Biochemist: How does a binder cover exposed hydrophobic side chains while accommodating the charged groups around them? That is the problem at this site on a bacterial BFN domain-containing protein.

The target is: MKVKMKVQAIALDPVSNSPVMLLKEEEGERTLPIWIGLLEATAIATRLENIQFSRPMTHDLLINILDQLGIKIPRIEVCDLRDNTYYALITLDIDGREVKIDARPSDAVAIALRTGAEIWVHEEVLEKSKLLEEEEKKGEIHTESAEQDQDKEKLKELLEKLDPSAISKYKM

The starting minibinder, our first parent, is: SLSKKELREIFMKAVDKIIEFHLDQAENGYYADFSKQELAEFIKALIRAMAKTFFGDEDSEEFQEIMEEVEEAIIERLEERFGQ

Structural biologist: All structures and effects here come from computational prediction, not measurement. Each mutant is compared with the parent, the best design so far.

Biochemist: What comes of F to I at position 34, E to R at 38, F to Q at 42 and F to D at 54?

Structural biologist: The mutant ranks lower. Binder loop residue 34 loses target F53 and M57, and Q42 loses target T46 and M57. Binder R38 hydrogen-bonds to target R55 instead of S54, while D54 trades hydrophobic packing for a salt bridge with target K154. Reduced nonpolar burial may be responsible.

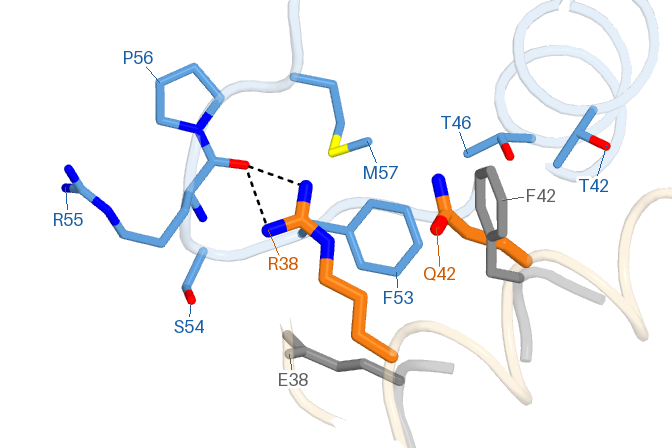
F to Q at 42 and E to R at 38 near target F53 and R55, with old side chains gray, new ones orange and target residues blue. Throughout, dashed lines are the polar contacts of just the one model drawn; only those that persist from model to model count as bonds in the text.

Biochemist: And I to K at position 10, in the first helix?

Structural biologist: Predicted affinity decreases. Isoleucine rests against target P14, whereas lysine lies beside target K154, suggesting charge repulsion.

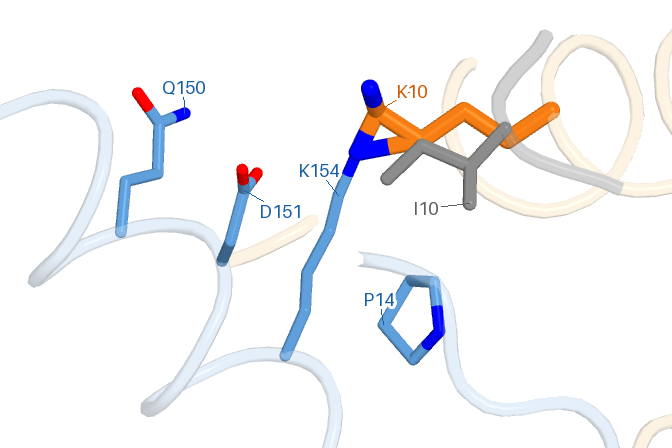
I to K at 10, with target P14 and K154.

Biochemist: What about L to A at position 7, A to D at 14, K to A at 17 and F to R at 42?

Structural biologist: It ranks far lower. The original residues touch target K154, L12, N17 and F53, respectively. The mutant cannot be placed reliably, so a penalty for putting charges against hydrophobic surface is only an inference.

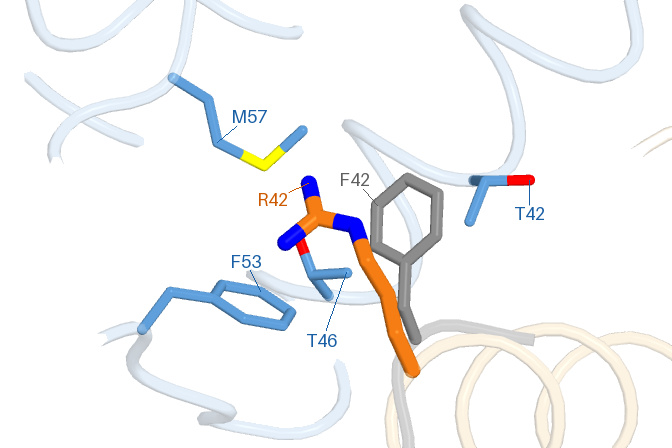
F to R at 42, overlaid on the parent's pose near target F53 and M57.

Biochemist: Take S to T at position 1, I to S at 10, A to V at 14 and L to F at 46.

Structural biologist: The predicted effect is strongly negative. In the parent's second helix, L46 nestles among target I10, A41, T42 and A45. Phenylalanine might crowd them, but the mutant's placement is uncertain and no replacement is isolated.

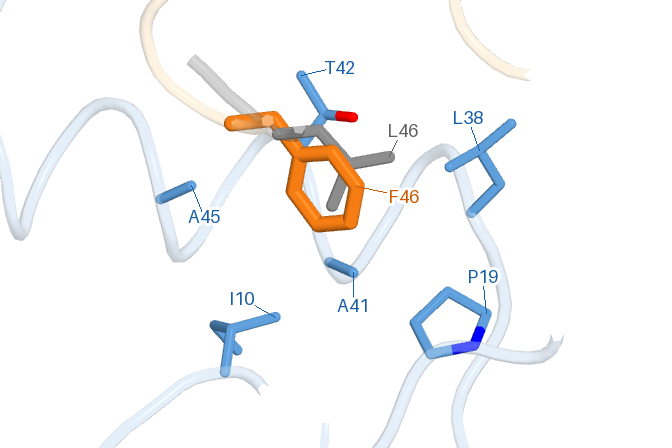
L to F at 46, with target I10, A41, T42 and A45.

Biochemist: How does A to S at position 49, in the second helix, fare?

Structural biologist: It is predicted to bind more weakly. Alanine only grazes the target, while serine hydrogen-bonds to the backbone of target I10. That bond may not repay the cost of stripping water from the hydroxyl.

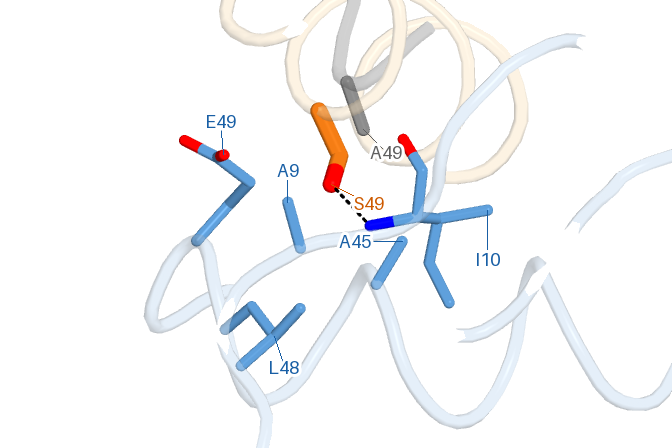
A to S at 49, with target I10, A45 and E49.

Biochemist: Suppose we combine I to V at position 10, D to H at 33, F to H at 42 and M to S at 50?

Structural biologist: That ranks lower. Binder V10 keeps target P14, but H33 hardly reaches target R55. Binder H42 and S50 hydrogen-bond to target T46 and the L12 backbone, respectively, while giving up packing against target T46 and I10. Polar bonds seem a poor exchange here.

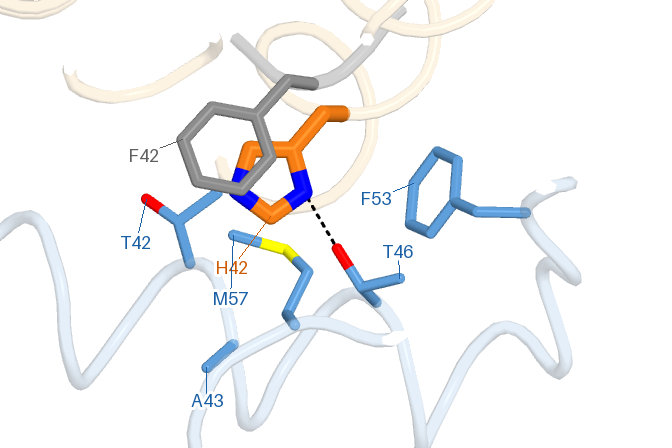
F to H at 42, with target T42, T46 and F53.

Biochemist: And E to L at position 6, F to M at 11, K to R at 13 and F to Y at 42?

Structural biologist: Predicted affinity decreases. Binder Y42 retains phenylalanine's partners, but residue 11 largely withdraws from target L12, and residue 13 loses its salt bridge with target E147. Either loss could contribute.

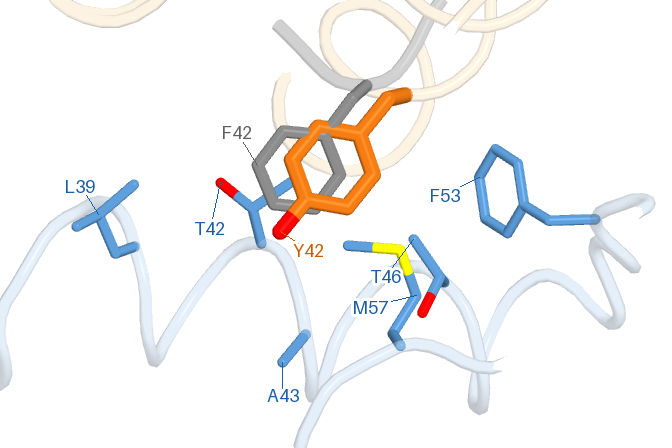
F to Y at 42, with target T46, F53 and M57.

Biochemist: What of I to T at position 10, I to Y at 18, E to H at 38 and A to S at 45?

Structural biologist: This mutant is predicted to bind far more weakly. The parent uses those positions to contact target P14, L38, S54 and T46, respectively. With no dependable model of the new complex, the cause stays unresolved.

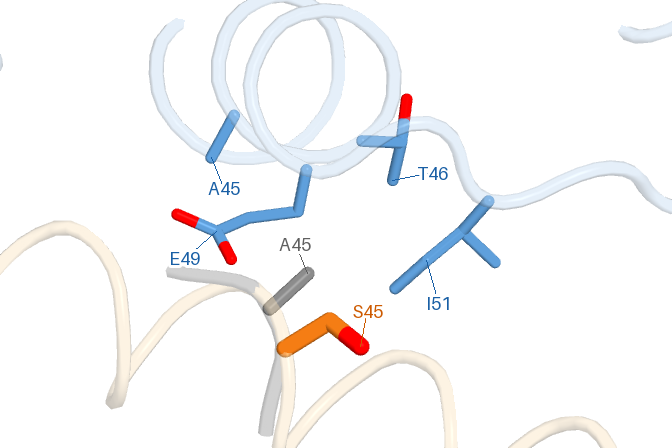
A to S at 45, overlaid on the parent's pose near target A45 and T46.

Biochemist: Consider L to F at position 2, I to L at 18, F to W at 21 and A to M at 49.

Structural biologist: It ranks much lower. The parent's L2 meets target K154, and its I18 and F21 cover target L38. Three replacements add bulk, so crowding is plausible, but no trustworthy arrangement emerges to show it.

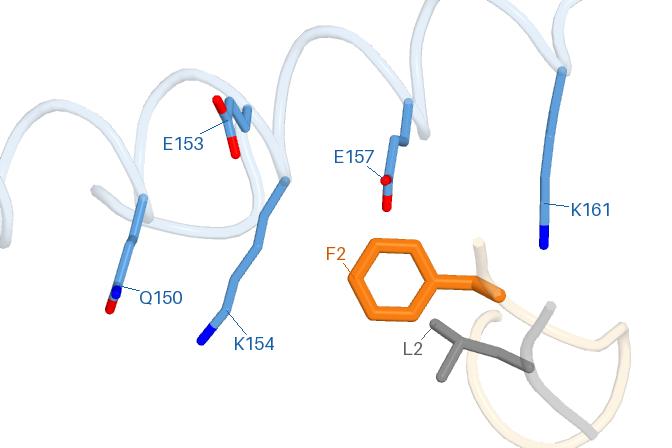
L to F at 2, with target E153, K154 and E157.

Biochemist: What does F to I at position 21, in the first helix, do?

Structural biologist: Its predicted effect is negative. The ring spans target L38 and L39, whereas isoleucine reaches only L38. Reach appears to matter as well as hydrophobicity.

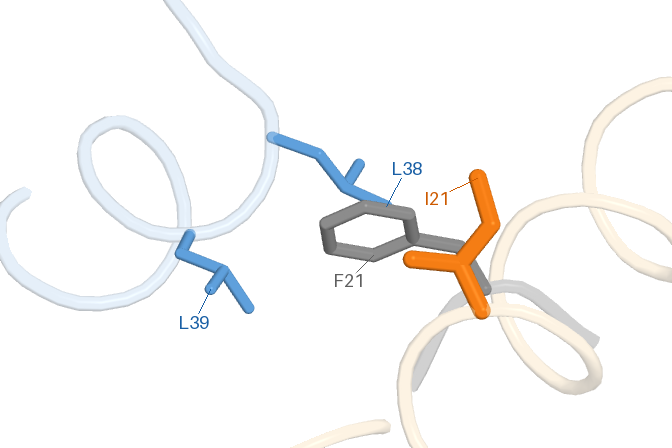
F to I at 21, with target L38 and L39.

Biochemist: And R to G at position 48, in the second helix?

Structural biologist: Predicted affinity decreases sharply. Arginine lies against target E49, a complementary charge, and glycine loses that contact. Its flexibility may also destabilize the helix.

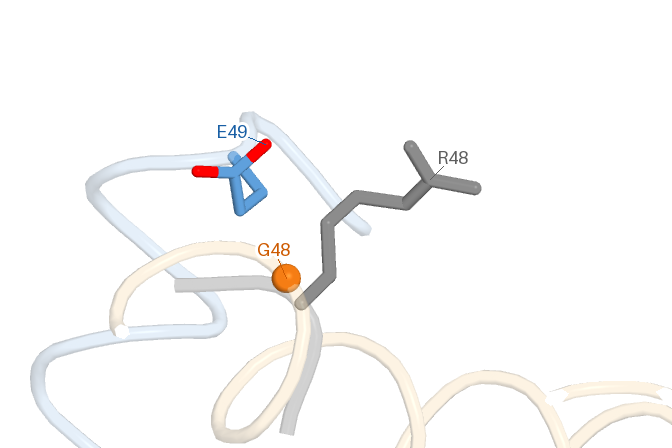
R to G at 48, with target E49.

Biochemist: What about R to K at position 8, I to K at 10, F to W at 54 and D to P at 57?

Structural biologist: The mutant ranks higher and becomes the parent, carrying all four forward. In the second helix, W54 keeps target L12, K154 and L158, adds P14, and hydrogen-bonds to the L12 backbone, which phenylalanine's ring cannot do. Binder K10 now forms salt bridges with target E147 and D151, while positions 8 and 57 have no persistent contacts before or after. Since K10 alone ranks lower, context seems important, but no single replacement can take the credit.

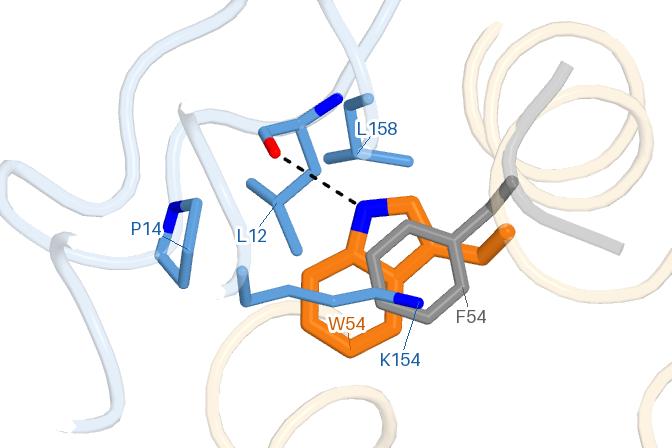
F to W at 54, with target L12, P14, K154 and L158.

Biochemist: On this parent, how does M to F at position 50 fare?

Structural biologist: It ranks far lower. The ring keeps target I10, A11 and L12 and adds P19, but binder A14 loses target L12 and binder L46 loses target I10. A rigid ring may displace neighbors that flexible methionine accommodates.

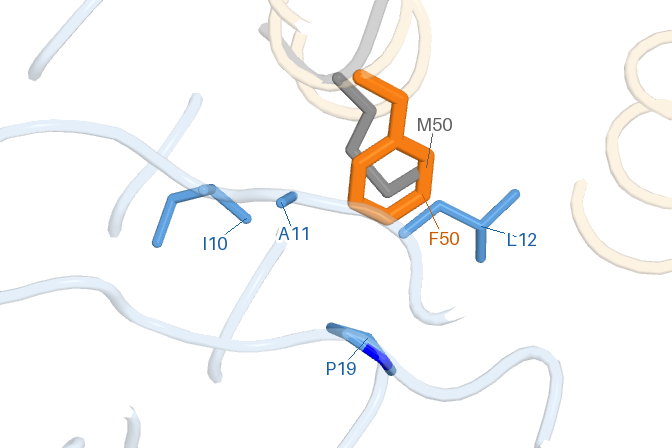
M to F at 50, with target I10, A11, L12 and P19.

Biochemist: And A to S at position 49 in this background?

Structural biologist: The predicted effect is again negative. Serine makes the same backbone bond to target I10, reinforcing the inference that this lightly contacting spot prefers a nonpolar group.

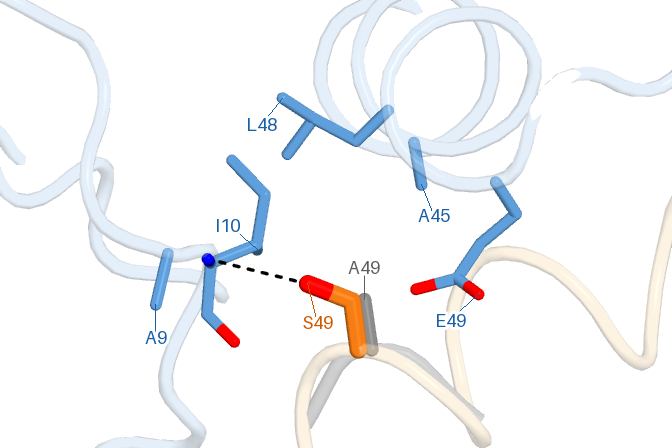
A to S at 49, with target A9, I10 and L48.

Biochemist: What happens with A to E at position 45, in the second helix?

Structural biologist: Binding is predicted to be much weaker. Alanine fits against target A45 and T46, whereas glutamate meets target I51. The binder shifts, and its F34 loses target M57. A longer, acidic side chain probably fits poorly so near target E49.

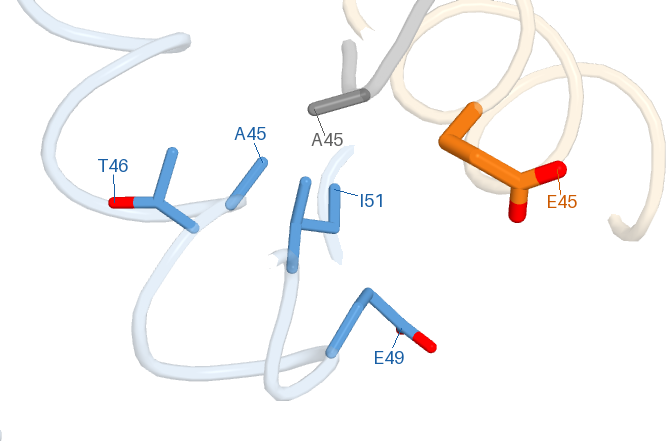
A to E at 45, with target A45, T46, E49 and I51.

Biochemist: And F to L at position 42, in the same helix?

Structural biologist: Predicted affinity increases, and the replacement is kept. Leucine retains target T42 and F53 but releases T46 and M57. Elsewhere, binder Y30 gains target L39 and binder A45 gains target E49, though other contacts go, including the bridge from binder K10 to target E147. A smaller hydrophobe may let the helix settle better, but the contacts alone don't explain the gain.

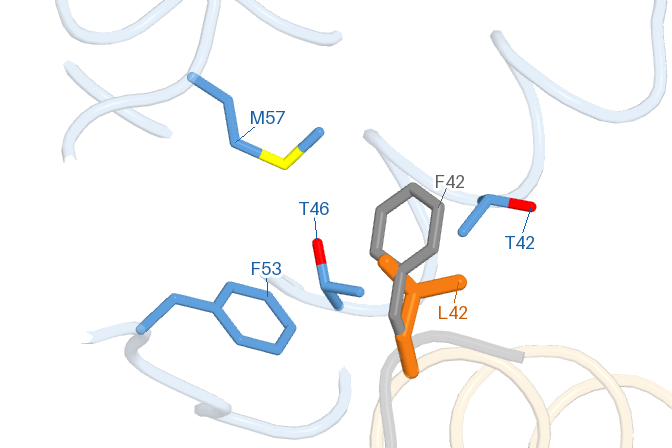
F to L at 42, with target T42, T46, F53 and M57.

Biochemist: Which design ranks highest overall?

Structural biologist: That mutant, which ranks far above the start and has a confidently predicted interface. It carries K8, K10, L42, W54 and P57.

Its sequence is: SLSKKELKEKFMKAVDKIIEFHLDQAENGYYADFSKQELAELIKALIRAMAKTWFGPEDSEEFQEIMEEVEEAIIERLEERFGQ

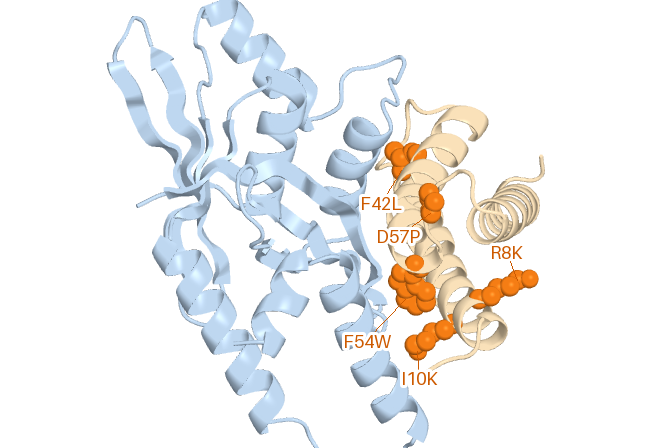
The final complex, with the target pale blue, the binder pale orange and side chains that differ from the start as orange spheres.

Biochemist: So what does this target want from a binder?

Structural biologist: The predictions favor a hydrophobic face with carefully sized side chains. Binder F11, A14, flexible M50 and aromatic W54 gather around target L12. Binder I18 and F21 cover target L38, with the ring extending to L39. Binder F34 and L42 meet target F53, and binder L46 lies against target A41 and A45. Leucine is preferred over phenylalanine at 42.

Around that face they favor complementary polar groups: binder R48 and K52 for target E49, binder K10 for target D151 in this background, and hydrogen bonds from binder H22 and E38 to target T42 and S54, respectively.

They favor keeping alanine at binder positions 45 and 49, and avoiding isoleucine at 21, glycine at 48 and phenylalanine at 50. An extra hydrogen bond or a larger ring does not by itself raise predicted affinity.